Engineer: The target is a dinitrogenase iron-molybdenum cofactor biosynthesis protein from Thermoplasmata: MKVCIPTASDGGLEDEISEHFGRASTFTIVDLDSGETKVIRNESVHMGGKIYPPEIMAREKVDAMICKGIGVKALFRFSELGIDVYIAEGGKVREILESFKRGDLKKADTGDTCPGHRGY

The starting antibody Fv, with heavy (HC) and light (LC) chains each numbered sequentially, is: VH: EVQLVESGGGLVQPGGSLRLSCAASGFSISSGSMHWVRQAPGKGLEWVASINAVLGWTSYADSVKGRFTISADTSKNTAYLQMNSLRAEDTAVYYCARIPKGSSGSGEYKYYWGQGTLVTVSS VL: DIQMTQSPSSLSASVGDRVTITCRASQSISNNLAWYQQKPGKAPKLLIYSRFTLQSGVPSRFSGSRSGTDFTLTISSLQPEDFATYYCQQLWLTPYTFGQGTKVEIK

Analyst: All structures and binding effects here are computed rather than measured, and may be mistaken.

Engineer: What does HC W57R do in CDR-H2?

Analyst: The tryptophan lies against target L32, L97, E98 and K101. Arginine is predicted to weaken binding, and the mutant has no reliable pose. It probably lacks the broad, flat surface needed to cover those leucines.

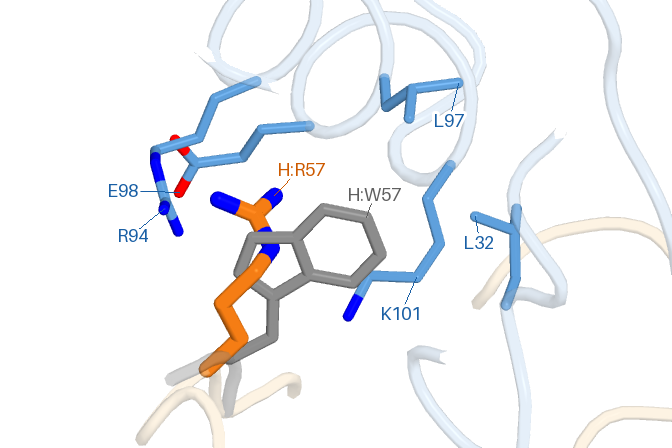
HC W57R is overlaid on the earlier pose, with the old side chain gray, the new one orange, and target L32, R94, L97, E98 and K101 blue. These views use one predicted model apiece and draw its polar contacts as dashes; a bond that most other predictions lack is treated as absent in the text.

Engineer: What about LC S28N with LC W92M?

Analyst: S28, in CDR-L1, hydrogen-bonds to target D84 and touches K107. W92, in CDR-L3, contacts target M1, D63, A64, Y86 and F100, and hydrogen-bonds to Y86. The pair scores below the baseline. Its placement is uncertain, and neither mutation can be blamed alone.

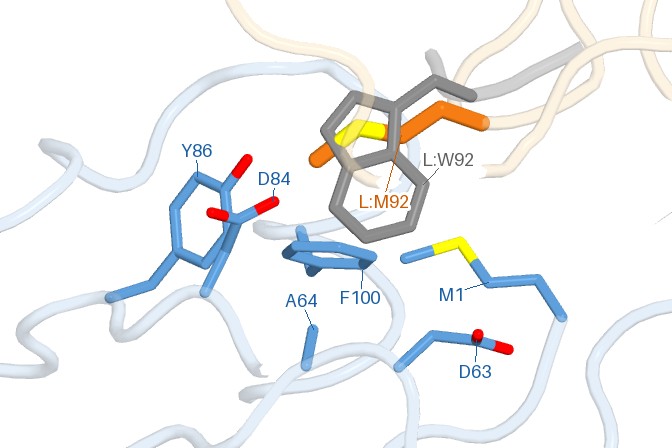
LC W92M is shown with target M1, D63, A64, D84, Y86 and F100.

Engineer: And HC G102A, in CDR-H3?

Analyst: The glycine only grazes target M1. This mutant is predicted to bind better and becomes the baseline. Alanine makes no lasting contact, and LC S28 loses its bond to target D84, so the contacts don't explain the gain.

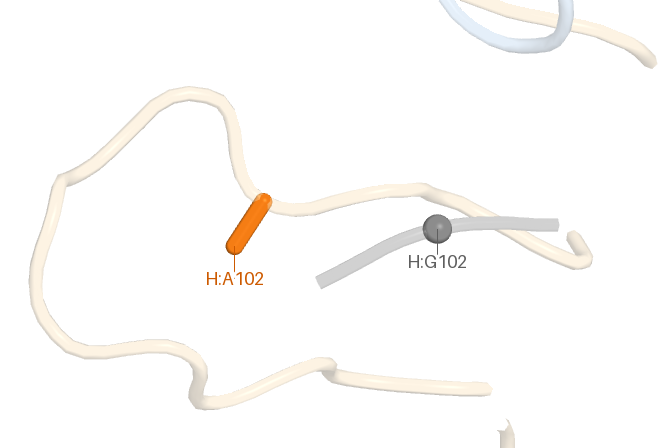
HC G102A is shown with the earlier binder overlaid on the mutant's pose and no target residue close enough to draw.

Engineer: What happens with LC S30N?

Analyst: This CDR-L1 serine just brushes target D84. Asparagine is predicted to strengthen binding and is carried forward. It hydrogen-bonds to target D84 and the backbone of D63 and G82, while LC S28 regains its bond to D84. The longer amide side chain likely reaches partners that serine cannot.

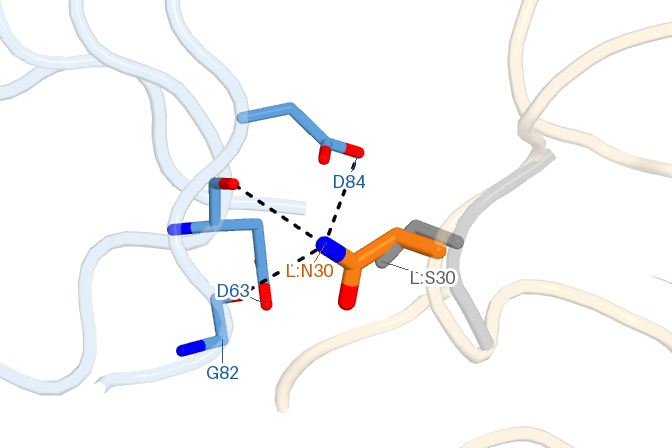
LC S30N appears beside target D63, G82 and D84.

Engineer: How does LC N30F compare?

Analyst: It replaces the asparagine bonded to target D63, G82 and D84, and scores far below the baseline. No dependable pose emerges, but a phenyl ring cannot make those hydrogen bonds and may be too bulky here.

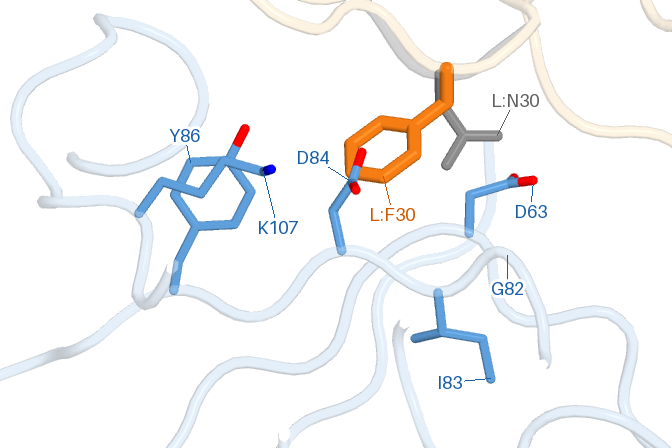
LC N30F is overlaid on the earlier pose near target D63, G82, I83 and D84.

Engineer: What about LC R51N, in CDR-L2?

Analyst: The arginine forms a salt bridge with target D63. The mutant is predicted to bind much worse. Asparagine finds no stable partner, LC N30 loses its bond to target D84, and HC V54 leaves target G35, although LC W92 now touches D84. A short, neutral side chain presumably cannot replace the charge pairing.

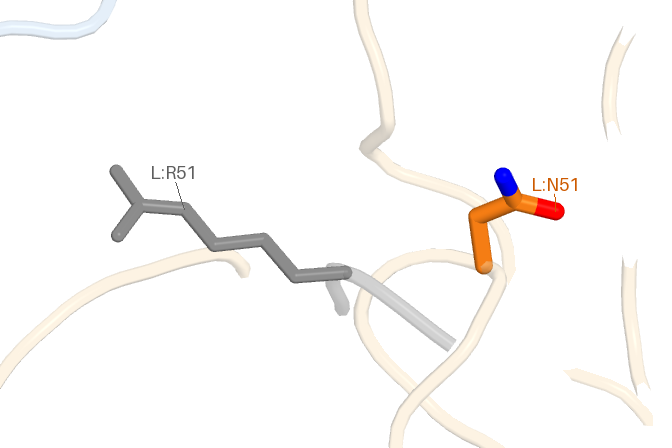
LC R51N is shown with the earlier binder overlaid on the mutant's pose and no target residue within drawing range.

Engineer: Suppose LC N30H comes with LC T94Y?

Analyst: N30 bonds to target D63, G82 and D84, while T94, in CDR-L3, holds the backbone of target K101 through both its own backbone and its hydroxyl. Together the mutations score far below the baseline. Histidine keeps asparagine's bonding partners and adds packing. Tyrosine rests against K101 and keeps the backbone pairing, but the hydroxyl's bond is gone, as is the salt bridge from LC R51 to target D63. Either loss could matter.

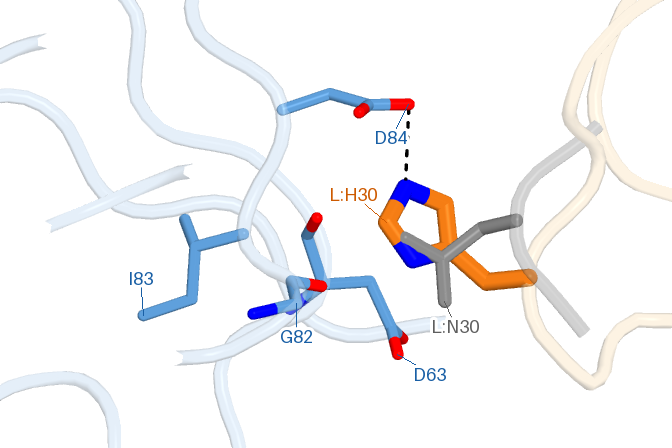
LC N30H is drawn with target D63, G82, I83 and D84.

Engineer: What does HC W57I do?

Analyst: It removes the ring covering target L32, L97, E98 and K101, and is predicted to weaken binding sharply. The new contacts are uncertain, but hydrophobicity alone seems insufficient here.

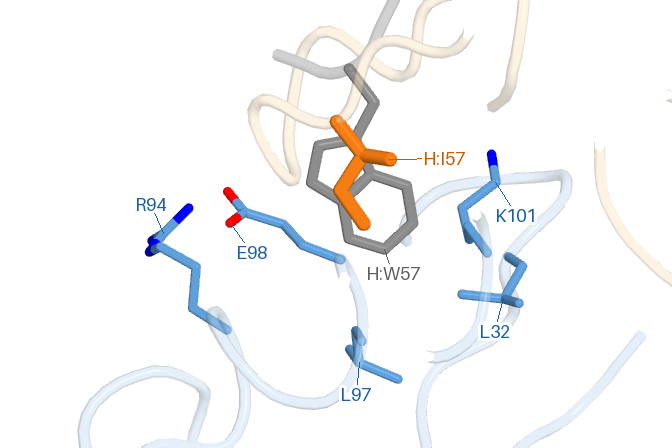
HC W57I is shown among target L32, R94, L97, E98 and K101.

Engineer: And HC V54A with HC K110E?

Analyst: V54, in CDR-H2, rests on target G35, while K110, in CDR-H3, has no consistent contact. The pair scores above the baseline, and both are kept. Alanine only skims target S34 and G35, and glutamate finds no steady partner. The contacts don't reveal why this helps or which mutation is responsible.

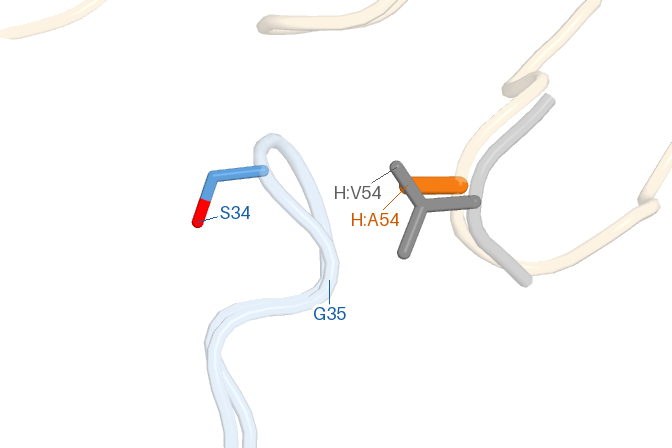
HC V54A appears beside target S34 and G35.

Engineer: What about LC W92M by itself?

Analyst: The tryptophan spans target M1, D63, A64, Y86 and F100, hydrogen-bonding to Y86 and, through its backbone, to K101. This mutant is predicted to bind far worse. Methionine retains M1, Y86, F100 and the backbone bond, and LC N32 now touches target M1. However, contact with D63 and A64 and the bond to Y86 disappear, suggesting that both the indole's breadth and its NH matter.

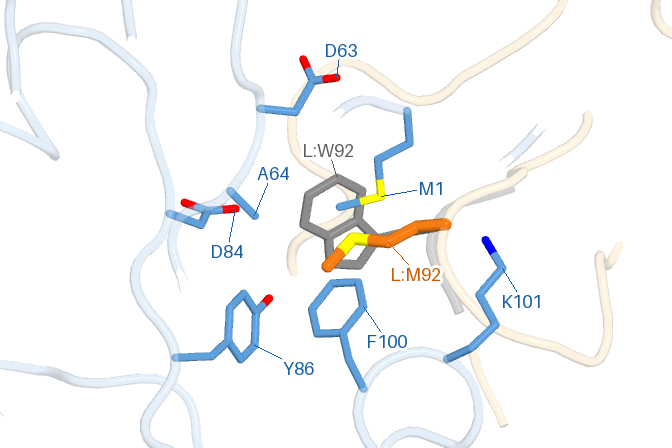
LC W92M is drawn with target M1, D63, A64, Y86, F100 and K101.

Engineer: How does LC T94D fare?

Analyst: Threonine bonds to the backbone of target K101. Aspartate scores far below the baseline, with no trustworthy pose. A carboxylate cannot donate a hydrogen bond as the hydroxyl can, which may outweigh any attraction to nearby target K101 and R102.

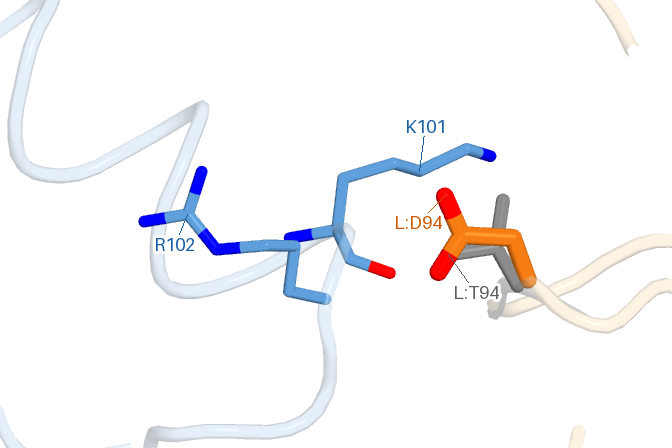
LC T94D is overlaid on the earlier pose beside target K101 and R102.

Engineer: And HC W57L?

Analyst: Again, tryptophan covers target L32, L97, E98 and K101. Leucine is predicted to weaken binding greatly. It touches only E98, although HC L55 picks up target V30. Leucine appears too small to span the patch.

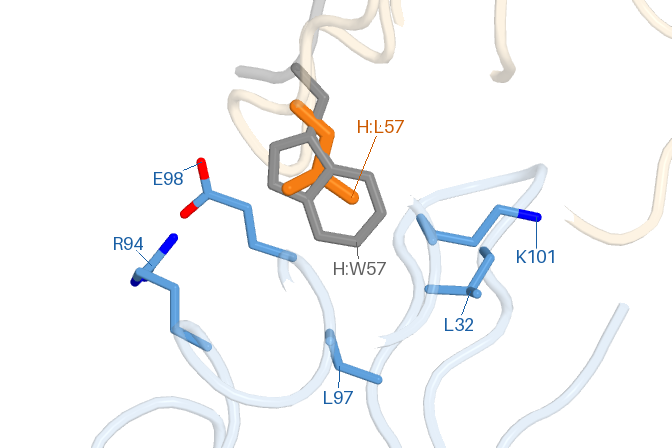
HC W57L is shown with target L32, R94, L97, E98 and K101.

Engineer: What comes of HC A53L with LC F52N?

Analyst: Neither A53 in CDR-H2 nor F52 in CDR-L2 steadily touches the target. The mutant scores about level with the baseline, which stays unchanged. The replacements make no lasting contact either, probably explaining the tolerance.

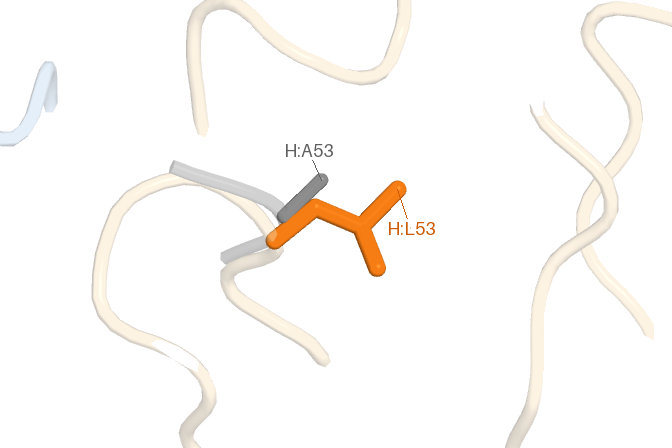
HC A53L is shown with no target residue near enough to draw.

Engineer: What about HC A102S with LC N30R?

Analyst: A102 has no regular partner, while N30 bonds to target D63, G82 and D84. The pair is predicted to bind much worse. Serine gains a hydrogen bond to target D31. Arginine forms a salt bridge with D63 and keeps the G82 bond, but loses those to D84 and the D63 backbone. That trade may be unfavorable, though the mutations' effects cannot be separated.

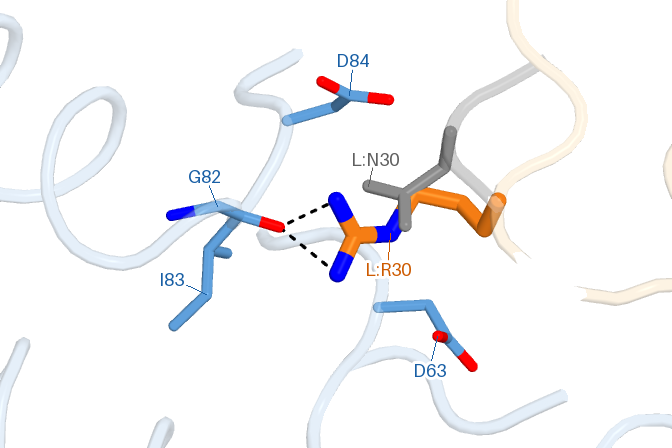
LC N30R appears with target D63, G82, I83 and D84.

Engineer: How does HC W57Y do?

Analyst: It puts a different aromatic ring where tryptophan meets target L32, L97, E98 and K101, and scores far below the baseline. Its pose is unresolved, but a single ring apparently cannot stand in for the indole.

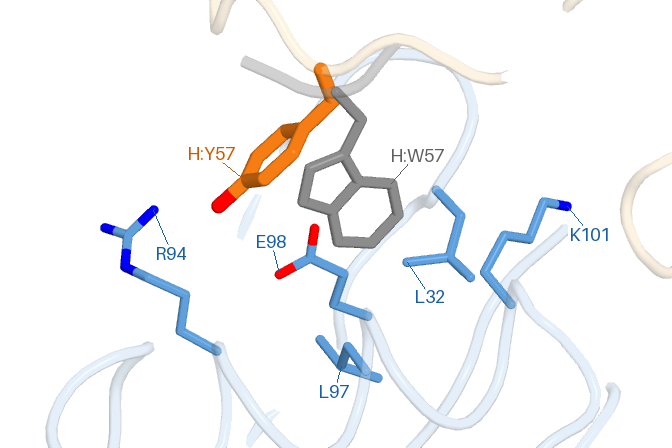
HC W57Y is overlaid on the earlier pose near target L32, R94, L97, E98 and K101.

Engineer: Which design is best overall?

Analyst: The one carrying HC V54A, HC G102A, HC K110E and LC S30N, which is predicted to bind far better than the start: VH: EVQLVESGGGLVQPGGSLRLSCAASGFSISSGSMHWVRQAPGKGLEWVASINAALGWTSYADSVKGRFTISADTSKNTAYLQMNSLRAEDTAVYYCARIPKASSGSGEYEYYWGQGTLVTVSS VL: DIQMTQSPSSLSASVGDRVTITCRASQSINNNLAWYQQKPGKAPKLLIYSRFTLQSGVPSRFSGSRSGTDFTLTISSLQPEDFATYYCQQLWLTPYTFGQGTKVEIK

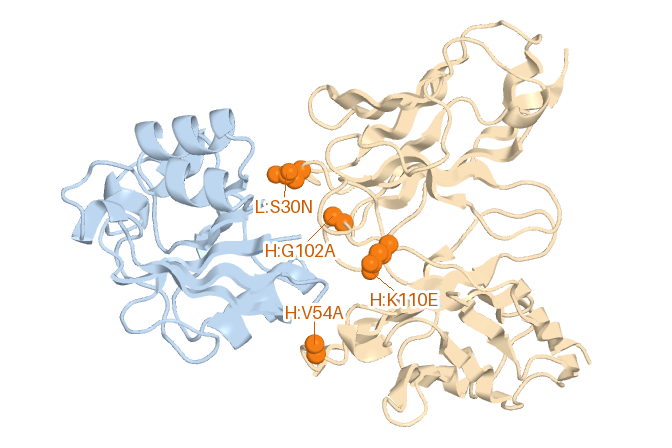
The final complex shows the target in pale blue, the binder in pale orange, and side chains changed from the start as orange spheres.

Engineer: So what does this target want from a binder?

Analyst: The predictions favor tryptophan at HC 57, over target L32, L97, E98 and K101, and at LC 92, against the patch around target Y86 and F100. They also favor closely matched polar groups: asparagine at LC 30 for target D63, G82 and D84, arginine at LC 51 for the charge of D63, and threonine at LC 94 for the target K101 backbone. HC N52 and L55 and LC S28, L93 and Y96 complete the modelled interface, though none is varied alone.

The predictions argue against replacing either tryptophan, even with another hydrophobic residue, giving up the salt bridge, or putting aspartate at LC 94. Bulky residues at LC 30 also look unfavorable, though only phenylalanine is tried alone. There appears to be more freedom at positions with little target contact, such as HC 53, 54, 102 and 110 and LC 52.